Side-chain changes in a minibinder against a GCN5-related N-acetyltransferase

The starting design is an 80-residue minibinder that lays two helices against a GCN5-related N-acetyltransferase, or possibly just one domain of it. Nobody has measured binding here: every structure and effect comes from a prediction model.

Target sequence: MKEIEVIHSIRKFNRNYVRSIGLLEKSFLNTGYSLTESHILYIVKEQGKTTATEINKVLNLDEGYLSRIIKKLISNSILTKEKSKDDKRIFKISLTEKGIKEQQKLDDLSSDSVAGIISHLSLPEQEELAHSFNKIMGLLYGE

Starting binder: NKKEKREQKFWLRLLEALFDALLELRQELQAAAAAVAEDGDADDDDMEEINRDLFDTNQDLLETGNQIKKAKEKMRKQAQ

The predicted pose of the binder on its target:
């Protein structure tokens, strides 16, 4: 198989999969959050009290764009930002109580979405699919 | 560290896949608009809906494309 044929095959899968998991919808899982906003909430959950710099080590977004998203999430009471008492040049970011609930809701909806996608498969077929994704992770990311 | 660089690369690949899918969606919407324009029985609501979706898709393409470009530039500078 020629390299260009391999590339086209993977791109075809990528386009189909992005669409099948709902990423072309107006909001992520019809929640009103963008994909990027949803991922930021996940990162803040994982990092705990953190900074915009630490969040952006994972996402590598444009700093202005990240700042606008964080401001939006703060204005909606999802995130909170406060100056560090030890260093007033540092702003700490964390989930509010509302933000924790919203992130958990997004996590649950993500699981429900995958369950729906695979629901027409038999259990052996579901296992085969999971093994196939594990193989892909190994080839692409060294799992 | 290696974990952070791997996660950045994963996120970039997701953005690239999303951009590619948005391009395909735009082509489909453009074809739908052309079909509606040729159909004498189509009404204004049909074309208006397609135009709203095209506008949203173009905005998503611009934003996603800008984030891909900046992420690649930052990764290149970090590697130097």
């Amino acid at each position: 198989m020629k390299e260009i044929e391999v590339i086209h095959s993977i791109r075809k899968f990528n386009r189909n999969y992005v669409r099948s998991i709902g990423l072309l919808e107006k909001s992520f899982l019809n929640t009103g959050y963008s994909l990027t906003e949803s991922h930021i909430l996940y990162i803040v959950k994982e990092q705990g009290k953190t900074t915009a710099t630490e969040i952006n080590k994972v996402l590598n977004l444009d700093e202005g764009y990240l700042s606008r998203i964080i401001k939006k999430l703060i204005s909606n009471s999802i995130l909170t930002k406060e100056k560090s008492k030890d260093d007033k040049r540092i702003f700490k970011i964390s989930l509010t109580e509302k933000g924790i609930k919203e992130q958990q809701k997004l996590d649950d909806l993500s699981s429900d979405s995958v369950a729906g996608i695979i629901s027409h498969l038999s259990l052996p077929e579901q296992e085969e699919l999971a093994h196939s994704f594990n193989k892909i992770m190994g080839l692409l990311y060294g799992e | 560290n290696k974990k952070e660089k791997r996660e950045q690369k994963f996120w970039l690949r997701l953005l690239e896949a999303l951009f590619d899918a948005l391009l395909e969606l735009r082509q489909e919407l453009q074809a739908a608009a052309a079909a509606v324009a040729e159909d004498g029985d189509a009404d204004d609501d049909d074309m208006e809906e397609i135009n709203r979706d095209l506008f949203d898709t173009n905005q998503d393409l611009l934003e996603t494309g800008n984030q891909i470009k900046k992420a690649k530039e930052k990764m290149r500078k970090q590697a130097q």

The binder's first helix makes most of the contacts. Its Trp11 sits among target Leu35, Thr36, His39 and Leu59, its Leu18, Ala21, Leu22 and Leu25 cover target Leu23 and Leu24, and its Asp20, Glu24 and Glu28 face target Arg11, Arg15 and Arg19. The second helix runs along the target from Asn60 to Tyr65. Each design below is built on the baseline, meaning the best design so far, and compared with it. Changes always refer to the binder.

1. W11Y+Q67A. Trp11 fills the site around target Leu35 and His39, while Gln67 touches target Leu61 and Tyr65 and hydrogen-bonds to the backbone of Asp62. From what the model says, the pair likely diminishes binding a great deal. No reliable placement emerges. Both side chains shrink, so lost packing on either helix could be responsible.

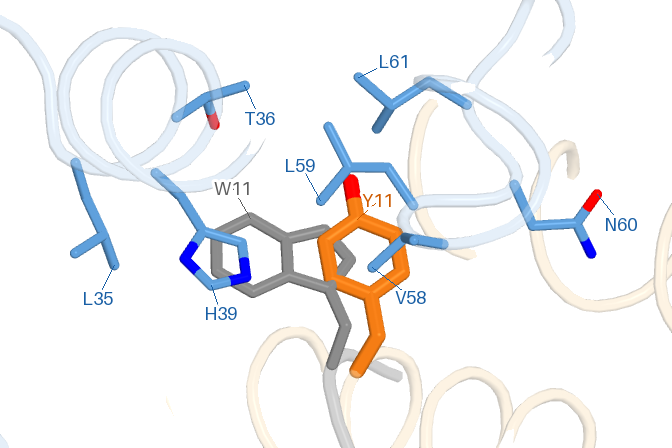
W11Y overlaid on the earlier pose near Leu35, Thr36, His39 and Leu59, with the old side chain gray, the new one orange and target residues blue. Here and below, any dashes link polar atoms that lie close in one sampled model; only those that persist from model to model count as bonds in the text.

2. W11T+K74P. Besides Trp11, this changes Lys74, which rests against target Asn60 and hydrogen-bonds to the backbone of Leu61. Relative to the baseline, the result is predicted to be a much poorer binder. The model cannot settle on a complex. Threonine has little of tryptophan's bulk and proline tends to break helices, so both are plausible culprits.

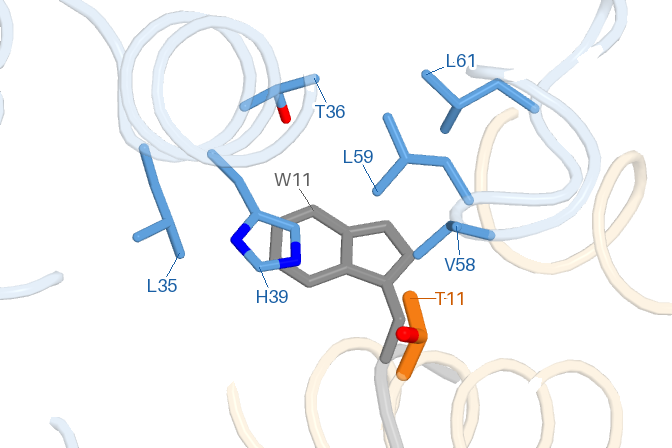
W11T overlaid on the earlier pose, with target Leu35, Thr36, His39 and Leu59.

3. L14W+A17T+Q67I. Leu14 grazes target Leu23 and Leu35, Ala17 meets target Asn14, and Gln67 bonds to the target's Asp62 backbone. Here the changes sharply lower predicted binding. The docking is uncertain, but I suspect crowding from the larger residues at 14 and 17, or the loss of a polar side chain at 67.

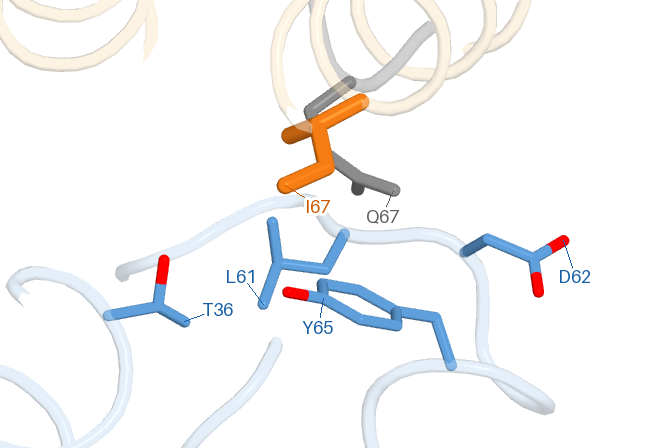
Q67I beside target Thr36, Leu61, Asp62 and Tyr65.

4. L22A+L25M. Both leucines lie against target Leu24. The variant shows greatly reduced binding in the model. With no dependable structure, I can only infer that a stubby alanine and a flexible methionine cover this hydrophobic spot less well.

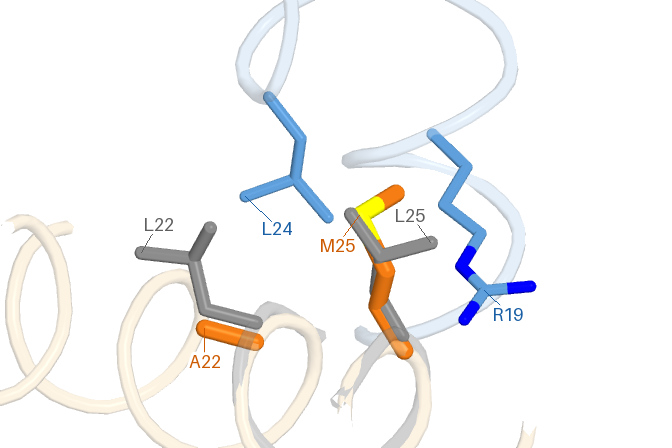
L22A and L25M near target Arg19 and Leu24.

5. W11Y+Q67E. Trp11 again gives up its place by target Leu35 and His39, and Gln67 its place by target Leu61 and Tyr65. The model suggests that binding likely weakens substantially. It offers no trustworthy pose. Tyrosine at 11 is shared with design 1, which casts suspicion on it, though glutamate also brings a charge close to target Asp62.

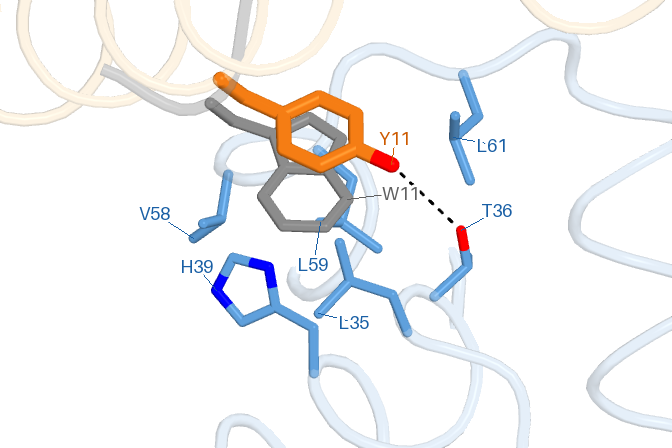
W11Y among target Leu35, Thr36, His39 and Leu59.

6. L22F+K74L. Leu22 contacts target Leu24, and Lys74 contacts the target loop at Asn60 and Leu61. Against the baseline, this makes a far weaker predicted binder. Its position on the target is unresolved. Leucine cannot supply lysine's side-chain hydrogen bond, and phenylalanine may be an awkward fit at 22.

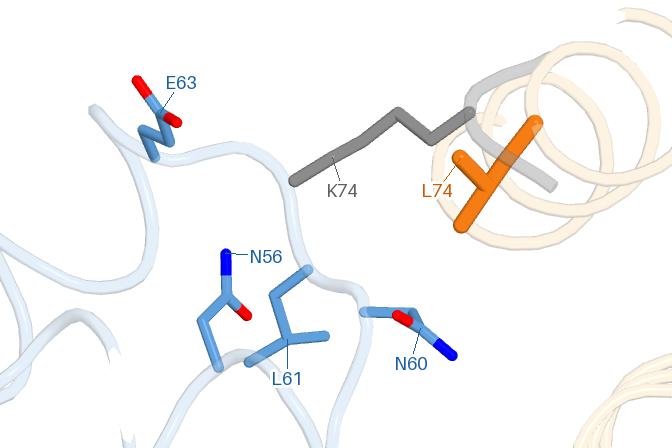
K74L near target Asn56, Asn60, Leu61 and Glu63.

7. F10M+E63D. Phe10 leans on target Tyr141, and the binder's Glu63 on target Tyr65. Here computed binding drops steeply. No convincing complex forms, and the contacts do not explain such a large effect from fairly mild substitutions.

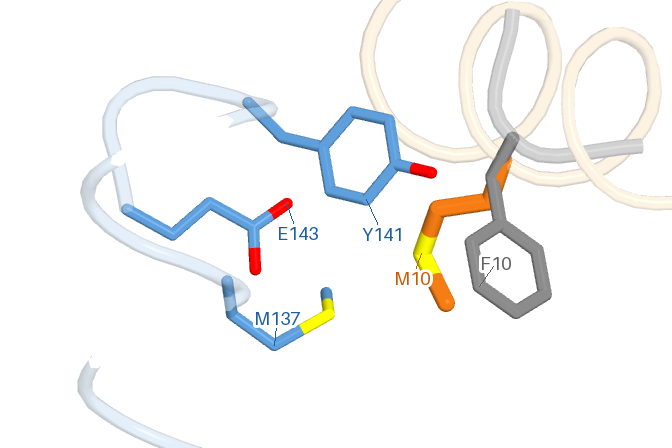
F10M near target Met137, Tyr141 and Glu143.

8. A21S+E28N+E63Q. Ala21 nestles among target Arg15, Val18 and Leu24, Glu28 forms a salt bridge with target Arg19, and the binder's Glu63 touches target Tyr65. The variant shows much reduced predicted binding. The model is unsure where it goes. Possible costs are a hydroxyl in a largely hydrophobic spot and the missing charge opposite Arg19.

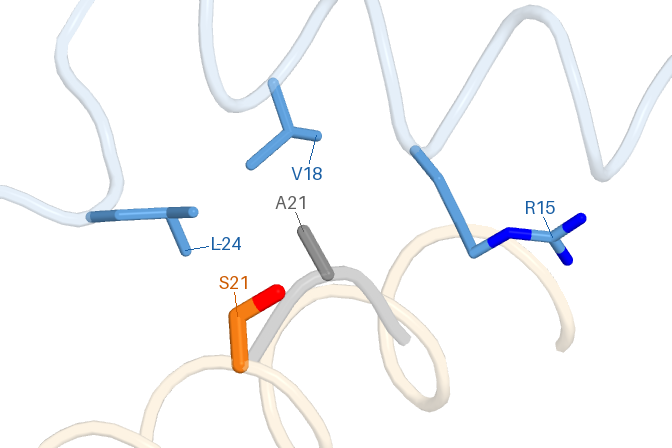
A21S among target Arg15, Val18 and Leu24.

9. E28V+E63D+K74E. The old binder residues meet target Arg19, Tyr65 and the Asn60 loop, respectively. Going by the model, these changes likely cut binding severely. There is no firm pose to inspect. Valine cannot form the salt bridge, and glutamate at 74 would bring negative charge toward the target's own Glu63.

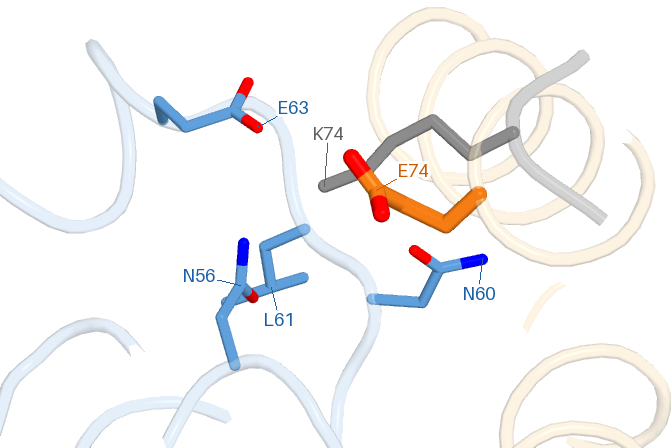
K74E overlaid on the earlier pose, with target Asn56, Asn60, Leu61 and Glu63.

10. L14I+D20E+D56A. Leu14 brushes target Leu23 and Leu35, Asp20 pairs with target Arg11 and Arg15, and Asp56 just reaches target Lys26. Compared with the baseline, the design is expected to bind far less well. Its placement is unreliable. Glutamate keeps the charge at 20, so reach might matter there, but the cause is unclear.

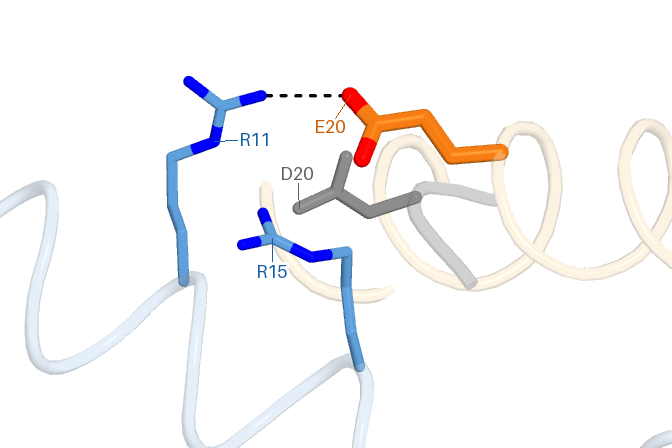
D20E facing target Arg11 and Arg15.

11. D53W+K70T. Asp53 lies at the edge of target Lys26, and Lys70 forms a salt bridge with target Asp62. Here the pair raises predicted binding by a large margin and becomes the baseline. Thr70 sits against target Leu61 and Asp62, while Trp53 makes no lasting target contact. Target Asn60 gains a hydrogen bond from Gln78 and loses its contacts with Gln8 and Ala71, and Gln67 lets go of the target's Asp62 backbone. The shorter threonine may let the second helix settle better against the loop, although an indirect effect of Trp53 is also possible.

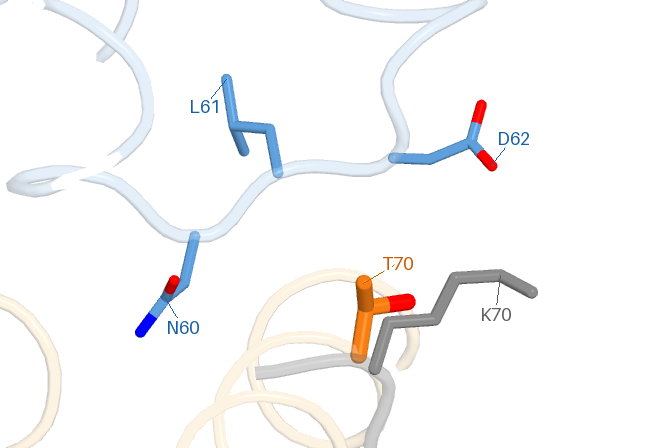
K70T beside target Asn60, Leu61 and Asp62.

12. W11Y+L18K+Q67K. Trp11 occupies its usual site, Leu18 touches target Leu23, and Gln67 now touches target Leu61. The variant shows strongly reduced binding in the prediction. Tyr11 keeps target His39 and Leu59 but loses Leu35 and Thr36. Lys18 hydrogen-bonds to the target's Leu23 backbone, and Lys67 bonds to target Thr36 while touching Leu61 and Tyr65. The new hydrogen bonds apparently cannot offset a less well filled site at 11 and a charge beside the target's leucines.

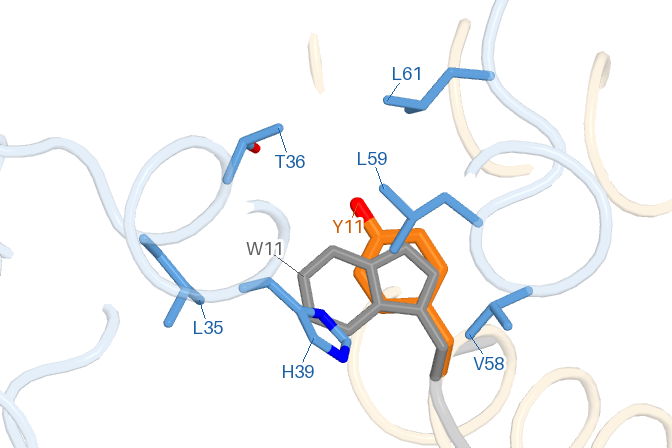
W11Y with target Leu35, Thr36, His39, Val58, Leu59 and Leu61.

13. E4W+E28R+K74S. Glu4 touches target Lys57 near the like-charged Glu54, Glu28 pairs with target Arg19, and Lys74 now has a salt bridge to target Glu63. From the model's output, the combination likely weakens binding drastically. No credible pose results. Both salt bridges lose their binder partners, and arginine at 28 would probably repel Arg19.

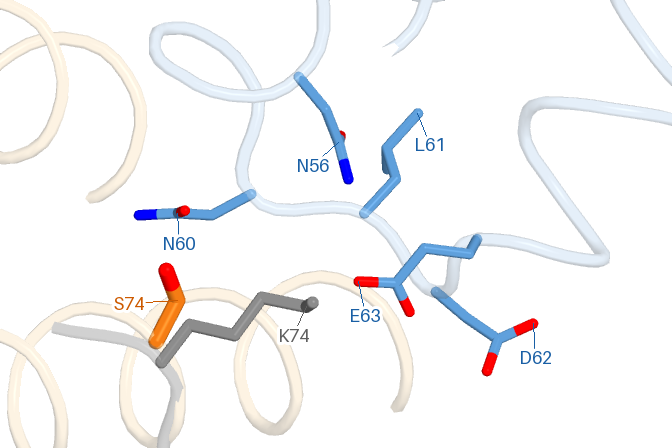
K74S overlaid on the earlier pose, with target Asn60, Leu61, Asp62 and Glu63.

14. E4K+K9N+E24R. Glu4 sits by target Lys57, Lys9 skims target Tyr141, and Glu24 bridges to target Arg15 and Arg19. Relative to the baseline, this gives a much poorer modelled binder. The docking is again in doubt. My leading suspect is Arg24, which puts a positive charge opposite the target's arginines.

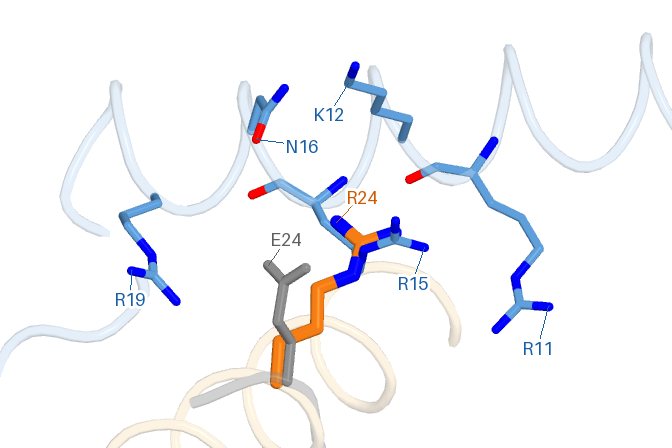
E24R overlaid on the earlier pose, with target Arg11, Arg15 and Arg19.

15. E4I+R13F. Glu4 lies near target Glu54 and Lys57, and Arg13 makes only glancing contact with target Tyr141. Here predicted binding rises clearly, and both changes join the baseline. Ile4 keeps the Lys57 contact without the like-charge pairing, though Gln8 no longer packs against that lysine. Phe13 reaches target Asn14, Leu140 and Tyr141. Less repulsion and more hydrophobic burial could each contribute.

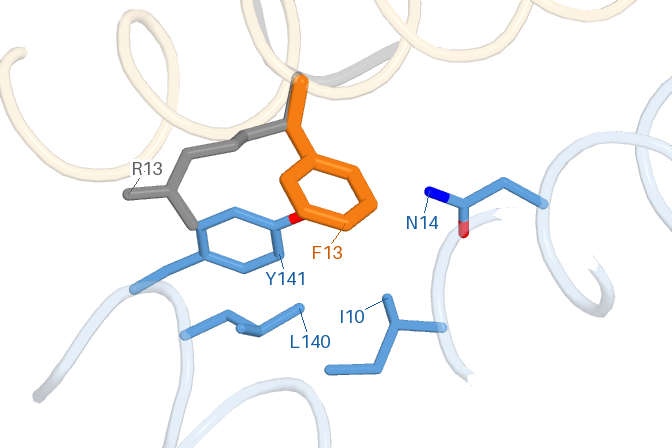
R13F among target Ile10, Asn14, Leu140 and Tyr141.

16. F10Q+L18Y+Q67E. Phe10 now touches target Met137 and Tyr141, Leu18 touches target Leu23, and Gln67 touches target Leu61. The variant shows improved predicted binding and takes over as the baseline. Gln10 keeps only Tyr141, but Tyr18 spreads across target Leu23, Leu24 and Leu35. Glu67 stays against Leu61 and hydrogen-bonds to target Thr36 and Tyr65. Elsewhere, Glu49 gains a salt bridge to target Lys26, while Ala21 loses target Arg15 and the binder's Glu63 loses a hydrogen bond to Tyr65. The added contacts at 18 and 67 probably outweigh the losses. Q67E also appears in design 5, so that setback may owe more to W11Y or to the earlier background.

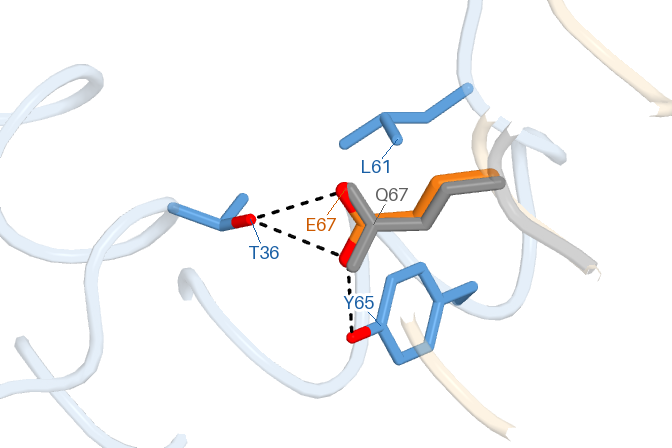
Q67E with target Thr36, Leu61 and Tyr65.

17. K9L+L14M. Lys9 now rests on target Tyr141, and Leu14 on target Leu35. From what the model says, the pair likely has little or no effect on binding, so the baseline stays. Leu9 keeps the Tyr141 contact, and Met14 only brushes target Leu23 and Leu35. Neither seems to add useful packing.

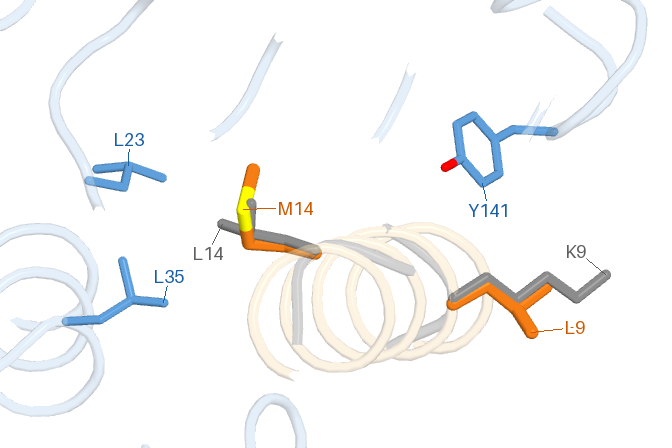
K9L and L14M near target Leu23, Leu35 and Tyr141.

The best overall is design 16, which carries E4I+F10Q+R13F+L18Y+D53W+Q67E+K70T. It is predicted to bind far better than the start, and the model is confident about its interface.

Final binder: NKKIKREQKQWLFLLEAYFDALLELRQELQAAAAAVAEDGDADDDDMEEINRWLFDTNQDLLETGNEIKTAKEKMRKQAQ

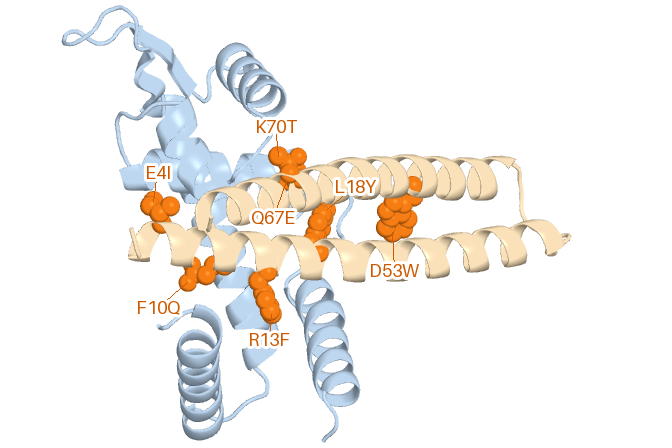
The final complex, with the target pale blue, the binder pale orange and side chains that differ from the start as orange spheres.

So what does this target want? No change is tested alone, so these preferences are inferences. Along the binder's first helix, the predictions favor broad hydrophobic coverage: tryptophan at 11 for the site around target Leu35 and His39, phenylalanine at 13 for Leu140 and Tyr141, and tyrosine at 18 across Leu23, Leu24 and Leu35. They also favor keeping the small Ala21 and the leucines at 22 and 25 around target Leu24, and the acidic Asp20, Glu24 and Glu28 opposite the target's arginines. An uncharged isoleucine suits position 4, near target Glu54.

On the second helix, the predictions favor glutamate at 67 for hydrogen bonds to target Thr36 and Tyr65, a compact threonine at 70 against Leu61 and Asp62, and lysine at 74 for the target's loop backbone and Glu63. Trp53 comes along with Thr70, but its role is unexplained. The things to avoid, as far as the model can tell, are a smaller residue at 11, a positive charge at 18, removing or reversing the charges that face the arginines, and replacing Lys74.